Side-chain recognition between a minibinder and a DUF3168 protein

The target is a DUF3168 domain-containing protein from Paenibacillus: MHSAEIRQGVMRRLGEIFPDMAVLDAEAAADATAPYCAVRIRSGSRQRTGERRYAATWQVEVDYVPGEAGNRPHPDEVADALYDALELVDFGTMRCRGVEMSHEYPDHMLRFRVQYALTLLREREPGSKMEAMKQEERIRDEH

The starting binder is a miniprotein of 90 residues: SPWRQVMWVKLRFEEMPEGLEVLREDYGVIVDPDTNIVTLLGVLDVDELTDEVIDEAEPALDALVARVRALFGDFEVLSIAINPEPADDV

Predicted complex (target, then binder):
């Protein structure tokens, strides 16, 4: 549910800010012709932080490959645009803040990294004490 | 406060129910009929997501799940998520 939504949301946002550039899943980029951006979920984690609470994170990597074609944005300009554009991304069902942003220039391309995080909750098991208390309150209010 | 918290609840039904529009009085409602997934969105009017805030919000979440089950039948809870959003769209 989450990794594909994160990847697709970042790709959609990139398509909005670079409408004339190919934006690819990193697996599809092997056959791509520059210039393009490729998006990868580099890693993720889910750590329990309470009885039914989890901290979930995704480390997203965006590679801009400028190639040798003329009339293309400079990698510095793309980096500046990514910091602005990926600060808040709409993932379809909600917007999520990008944090821990950084960039570097391996092998004459731009590599940008951003983290997205969610607090996740599991459904409480049926028949819990709290659910019973709420049902009592509803019955009382109806009378 | 420059931030708010948005709660995101994803439910999968065996058959997509009718009448989900009644929930839009209180929640954002997104329906995917191809997967029978319904996503409900609620706002927590707080700028930090602390354990105490979550503890206070959990009864309302549980009441929402119980209400949807009572109105529309059983479903699987796929995920419940809370994330910060900037409040500066105001």
């Amino acid at each position: 549910m989450h990794s594909a939504e994160i990847r697709q949301g970042v790709m959609r946002r990139l398509g909005e800010i670079f409408p004339d550039m190919a934006v690819l899943d990193a697996e599809a980029a092997a056959d791509a012709t520059a210039p393009y951006c490729a998006v990868r979920i580099r890693s993720g984690s889910r750590q329990r932080t309470g009885e039914r609470r989890y901290a979930a994170t995704w480390q997203v990597e965006v590679d801009y490959v400028p190639g040798e074609a003329g009339n293309r944005p400079h990698p510095d300009e793309v980096a500046d645009a990514l910091y602005d554009a990926l600060e808040l991304v709409d993932f379809g069902t909600m917007r999520c803040r990008g944090v821990e942003m950084s960039h570097e220039y391996p092998d004459h391309m731009l590599r940008f990294r951003v983290q997205y995080a969610l607090t996740l909750l599991r459904e409480r098991e049926p028949g819990s004490k709290m659910e019973a208390m709420k049902q009592e309150e509803r019955i009382r209010d109806e009378h | 406060s420059p931030w708010r918290q948005v709660m995101w609840v994803k439910l999968r039904f065996e058959e997509m129910p009718e009448g989900l529009e009644v929930l839009r009085e209180d929640y954002g409602v997104i329906v995917d009929p191809d997967t029978n997934i319904v996503t409900l969105l609620g706002v927590l009017d707080v700028d930090e997501l602390t354990d105490e805030v979550i503890d206070e919000a959990e009864p309302a979440l549980d009441a929402l799940v119980a209400r949807v089950r009572a109105l529309f039948g059983d479903f699987e809870v796929l995920s419940i998520a809370i994330n910060p959003e900037p409040a500066d769209d105001v």

The site lies mostly on the target's β-strands. Binder strand 4 pairs with the backbone of target T119 and L121, while helix 2 faces a charged patch made of target R52, R53, E123 and R124. Binder strand 1 rests against target T93, M94 and R97.

All structures here are computed predictions, and all outcomes come from assessing their interfaces, with nothing measured. Each step edits the parent sequence, meaning the best design so far, and is compared with it.

The first step is D51E/D62S, in helix 2. Binder D51 forms a salt bridge with target R53, and D62 pairs with target R52 and R124. The edits are expected to hurt and are set aside. The variant cannot be placed reliably on the target, so its contacts are unknown. Lost charge at 62 or extra length at 51 could be responsible.

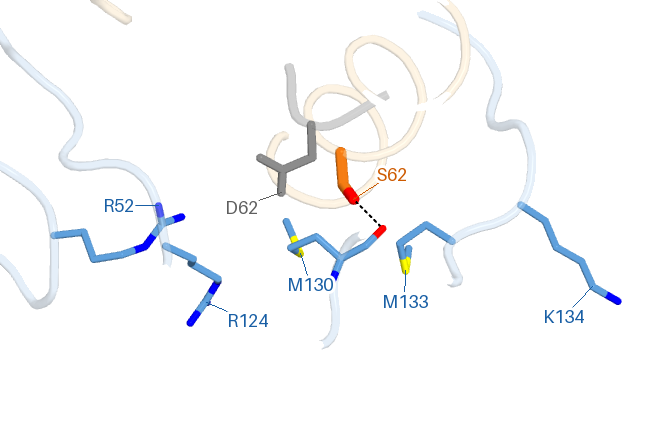
D62S near target R52 and R124, with the old side chain in gray, the new one in orange and target residues in blue. Only one of the repeated predictions is pictured each time, with dashes for its possible hydrogen bonds; a bond that most other predictions lack is treated as absent in the text.

D62L changes only the aspartate that bridges target R52 and R124. The modelled interaction gets weaker, and D62 stays. Again no dependable binding arrangement emerges. Since neither serine nor leucine can balance an arginine's charge, the likely need here is for an acid.

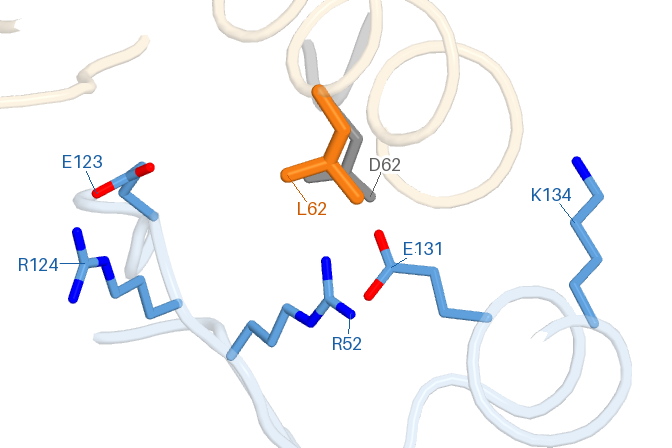
D62L with target R52, E123 and R124.

I54L alters a helix 2 residue that leans on target R53. This edit is expected to help, and the variant becomes the parent sequence. L54 keeps the contact with target R53 and also reaches target T119. Leucine has the same volume as isoleucine but branches farther from the backbone, which probably fits the space between these residues better.

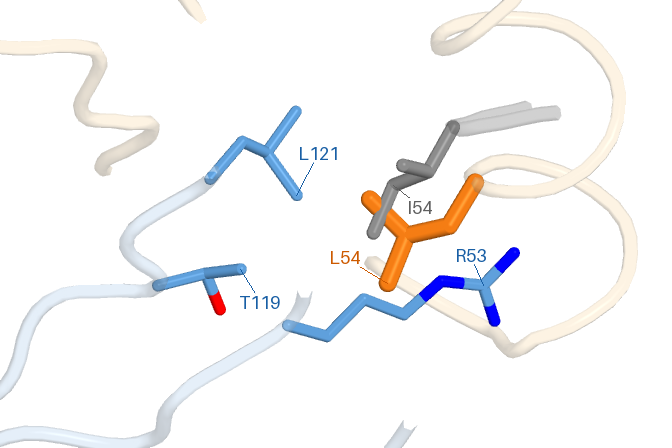
I54L among target R53, T119 and L121.

L61V shortens a helix 2 side chain that lies against target L121. Predicted binding is about the same, so L61 is retained. Valine only grazes target L121, but binder E58 now meets that residue and may make up the difference.

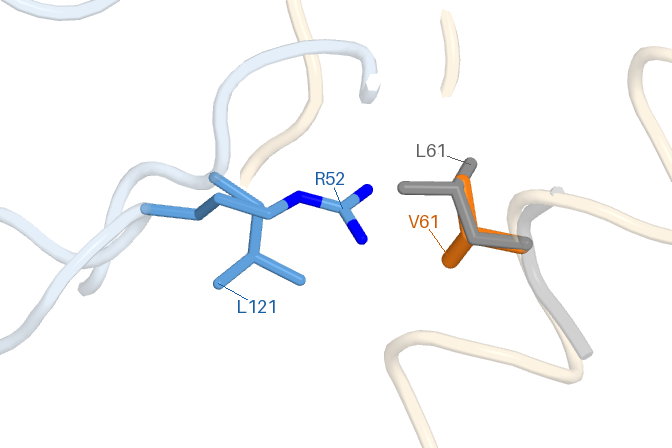
L61V beside target R52 and L121.

E58Q replaces a helix 2 glutamate, salt-bridged to target R53, with its amide. The modelled interaction gets far weaker, and the edit is dropped. The variant has no trustworthy placement on the target. Glutamine preserves nearly the same size and shape, so the result points to the negative charge as the important feature.

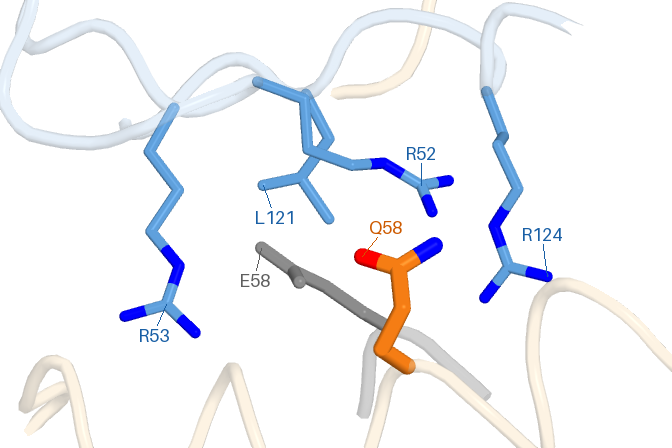
E58Q, superimposed on the pose of the parent sequence, with target R52, R53, L121 and R124.

S79E/E85Q changes strand 4, where S79 has no consistent partner and E85 lies along target R95 in a salt bridge. Together the edits are expected to help, and both are carried forward. E79 hydrogen-bonds to the backbone of target M1. Q85 stays against target R95 and bonds to its backbone, while binder D89 takes over the salt bridge. The interface thus seems to add hydrogen bonds without leaving the arginine unpaired, although neither edit can be credited alone.

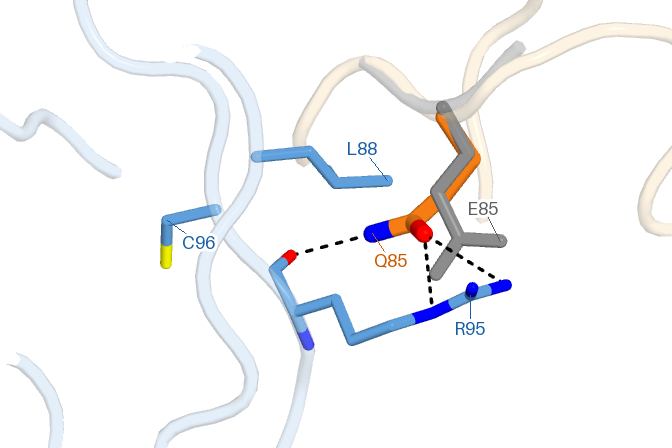
E85Q with target L88, R95 and C96.

W3Y exchanges aromatic rings in strand 1, where the tryptophan touches target E87 and R97. The modelled interaction hardly changes, and the parent sequence keeps W3. Tyrosine loses target E87 but stays against target R97 and hydrogen-bonds to it. Elsewhere, binder I30 meets target T93, and binder E79 settles against target M1 and L120. These gains may offset the smaller ring surface.

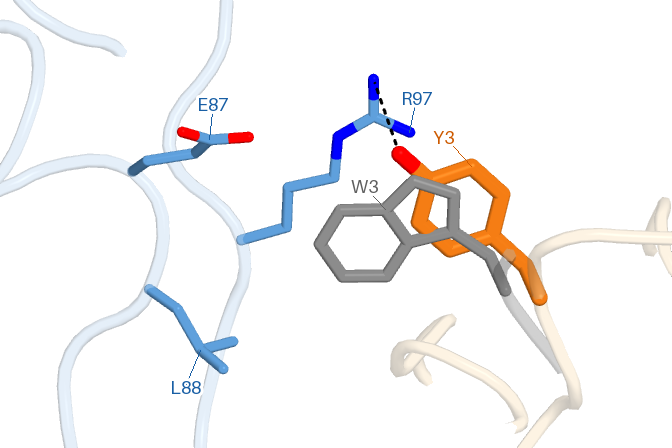
W3Y beside target E87, L88 and R97.

W8H edits another strand 1 tryptophan, which covers target T93 and M94. The modelled interaction gets stronger, and H8 joins the parent sequence. Histidine keeps only target M94, while binder I30 gains contact with target T93 and binder E79 with target M1. Binder D89 no longer lies as snugly against target R95. A compact ring may let neighbouring surfaces settle together, but the contacts do not fully explain the gain.

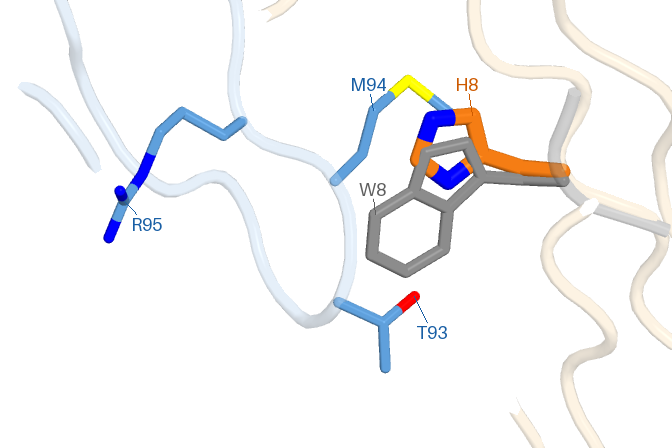
W8H with target T93, M94 and R95.

W3H/H8R changes both of these positions, with W3 resting on target L88 and R97, and H8 on target M94. The combination is expected to hurt and is not kept. R8 still touches target M94 and hydrogen-bonds to target T93, and binder K10 finds a salt bridge with target E5. H3, however, only brushes target R97, and the contacts of binder L54 with target T119 and binder P84 with target R97 disappear. Lost packing probably outweighs the new polar bonds, though either edit could be the cause.

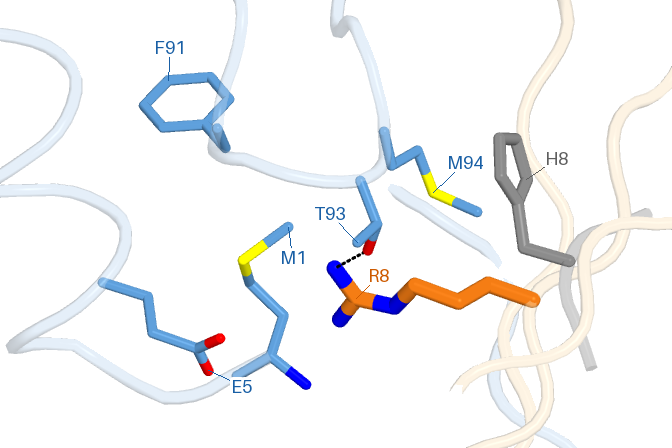
H8R among target M1, E5, F91, T93 and M94.

L49A/D51Q trims a loop leucine that touches target T119 and neutralizes an aspartate paired with target R53. The result is a weaker modelled interaction, so the parent sequence stands. A49 makes no lasting contact, Q51 scarcely reaches target R53, and binder I82 loses its packing against target L121. New bonds from the binder's L54 backbone to target R53 and from its E58 to target R52 apparently fail to compensate. Both the missing bulk and the missing charge are plausible causes.

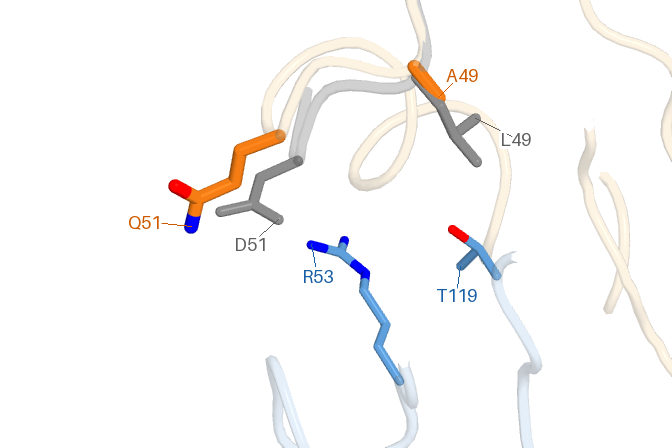
L49A/D51Q with target R53 and T119.

D55N neutralizes another helix 2 acid that forms a salt bridge with target R53. Little effect on binding is expected, and D55 remains. N55 holds the same arginine through a hydrogen bond, which seems to suffice here. The comparison with E58Q suggests that acids sharing one partner can differ greatly in importance.

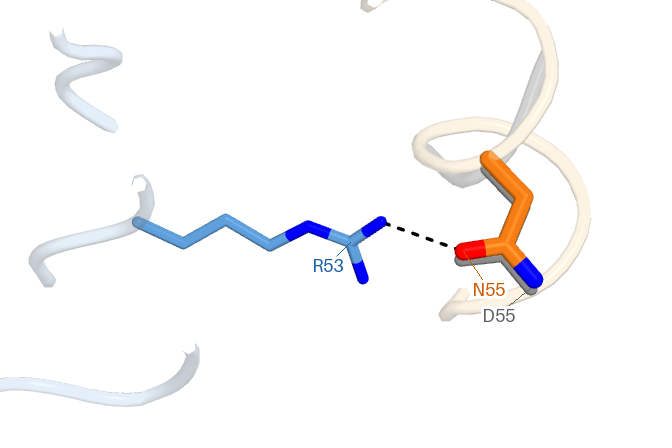
D55N beside target R53.

D26I puts a hydrophobic residue in helix 1, where the aspartate has no regular contact with the target. The modelled interaction is essentially unchanged, and the edit is left out. Isoleucine finds no partner either, presumably because the position lies away from the site.

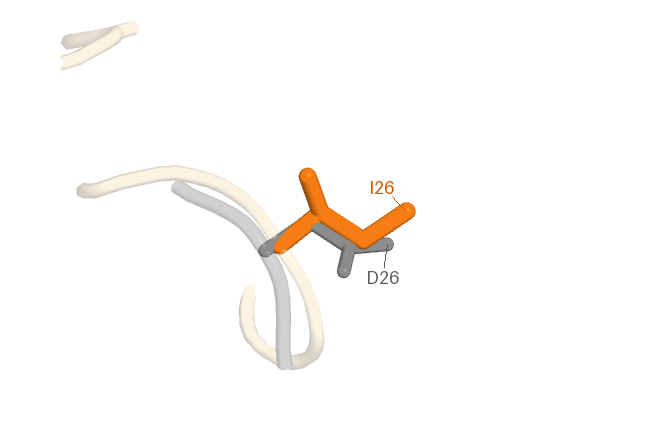
D26I, with no target residue near enough to be drawn.

I30V removes a methyl group from a strand 2 residue touching target T93. It is expected neither to help nor to hurt, so I30 stays. Valine still reaches the threonine, which may explain the tolerance. Binder D62 loses its salt bridge to target R124 and binder P84 its contact with target R97, without evident cost.

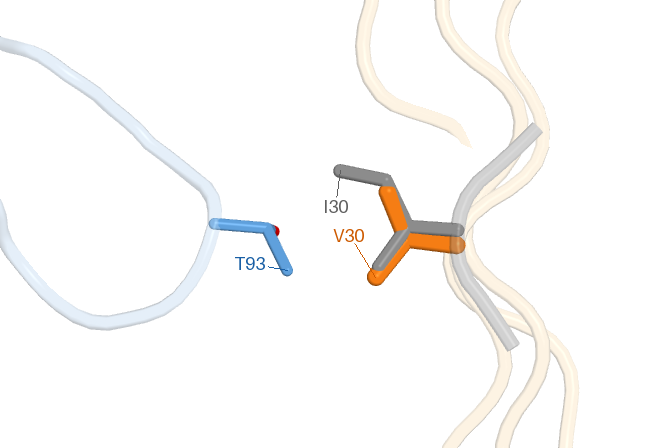
I30V beside target T93.

K10T replaces a strand 1 lysine that only skims target T93. The modelled interaction strengthens, and T10 enters the parent sequence. Threonine has no persistent target contact of its own. Binder Q85 gains a further hydrogen bond to target R95, while binder I30 leaves target T93. The benefit is probably indirect, perhaps because threonine suits a β-strand or because a positive charge is removed near an arginine-rich surface.

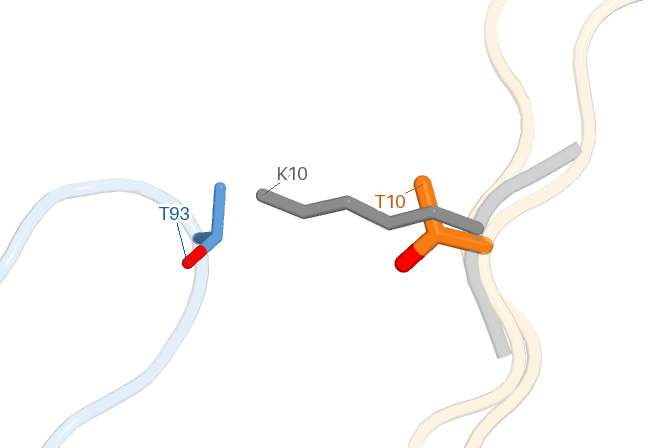
K10T near target T93.

L49H/I82E makes two hydrophobic positions polar. Binder L49 touches target T119, while I82 pairs with that residue's backbone and lays its side chain on target L121. The edits are expected to hurt badly, and neither is kept. No reliable complex is predicted. Burying a carboxylate beside a leucine could disrupt the strand pairing, although the histidine may share the blame.

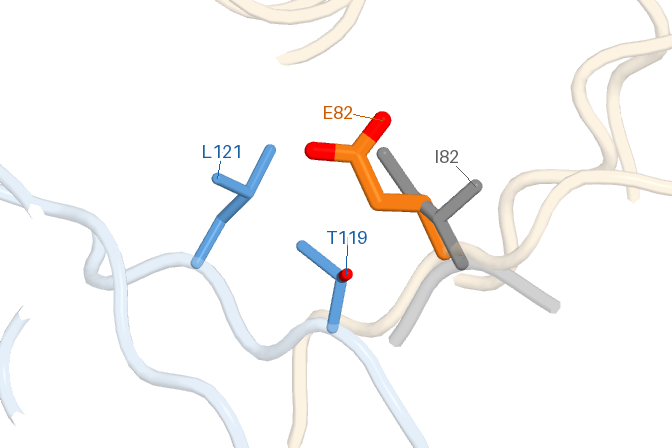
I82E, superimposed on the pose of the parent sequence, with target T119 and L121.

W3Y/D51E replaces the tryptophan lying on target L88 and R97 and lengthens the acid paired with target R53. The modelled interaction gets weaker, leaving the parent sequence in place. Y3 touches target R97 and hydrogen-bonds to target E87, but E51 makes only glancing contact with target R53. Binder Q85 trades its hydrogen bonds to target R95 for simple packing, binder P84 loses target R97, and binder I30 regains target T93. Because W3Y alone is neutral in an earlier parent sequence, suspicion falls on D51E, whose extra length may misplace the charge.

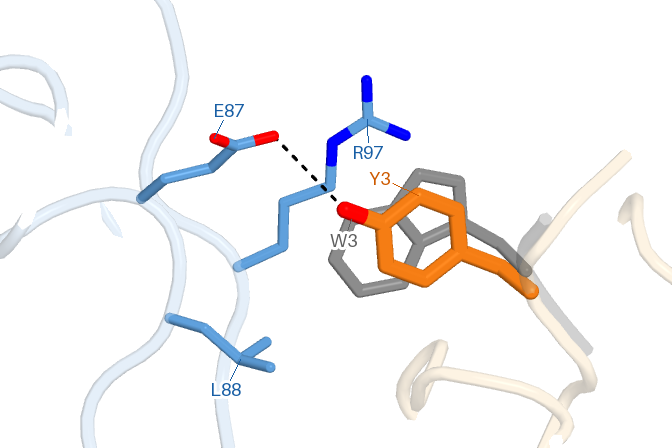
W3Y with target E87, L88 and R97.

The best design overall carries W8H/K10T/I54L/S79E/E85Q. Its interface is confidently predicted, and its modelled interaction is far stronger than that of the start: SPWRQVMHVTLRFEEMPEGLEVLREDYGVIVDPDTNIVTLLGVLDVDELTDEVLDEAEPALDALVARVRALFGDFEVLEIAINPQPADDV

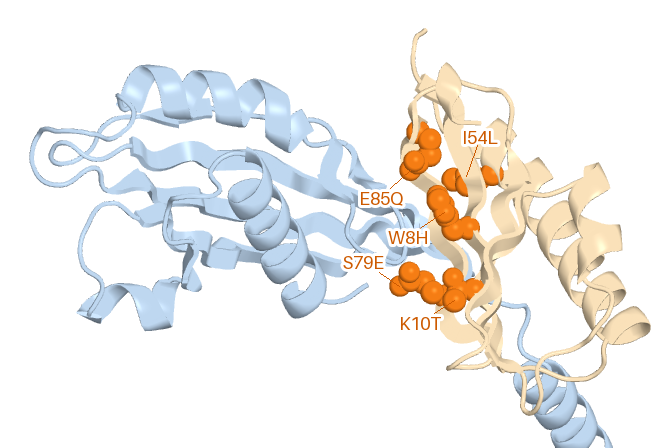
The whole final complex, with the target in pale blue, the binder in pale orange and side chains that differ from the start as orange spheres.

The predictions favor a binder that pairs its I80 and I82 backbone with target L121 and T119 and surrounds that pairing with hydrophobic side chains at 49, 54, 61, 80 and 82. Leucine is preferred to isoleucine at 54. Facing target R52, R53 and R124, they favor acids, most clearly E58 and D62. Aspartate also seems best at 51, although that position is never edited alone, whereas 55 accepts an amide.

Across the rest of the site, the models favor tryptophan or tyrosine at binder position 3 against target R97, histidine at 8 against target M94, and threonine over lysine at 10. Binder E79 and Q85 are favored as a pair, bonding to the target backbone while binder D89 balances target R95. Positions 26, 30 and 61 tolerate the edits tried. The changes the predictions most discourage are removing the charge at 58 or 62 and making 49 and 82 polar together.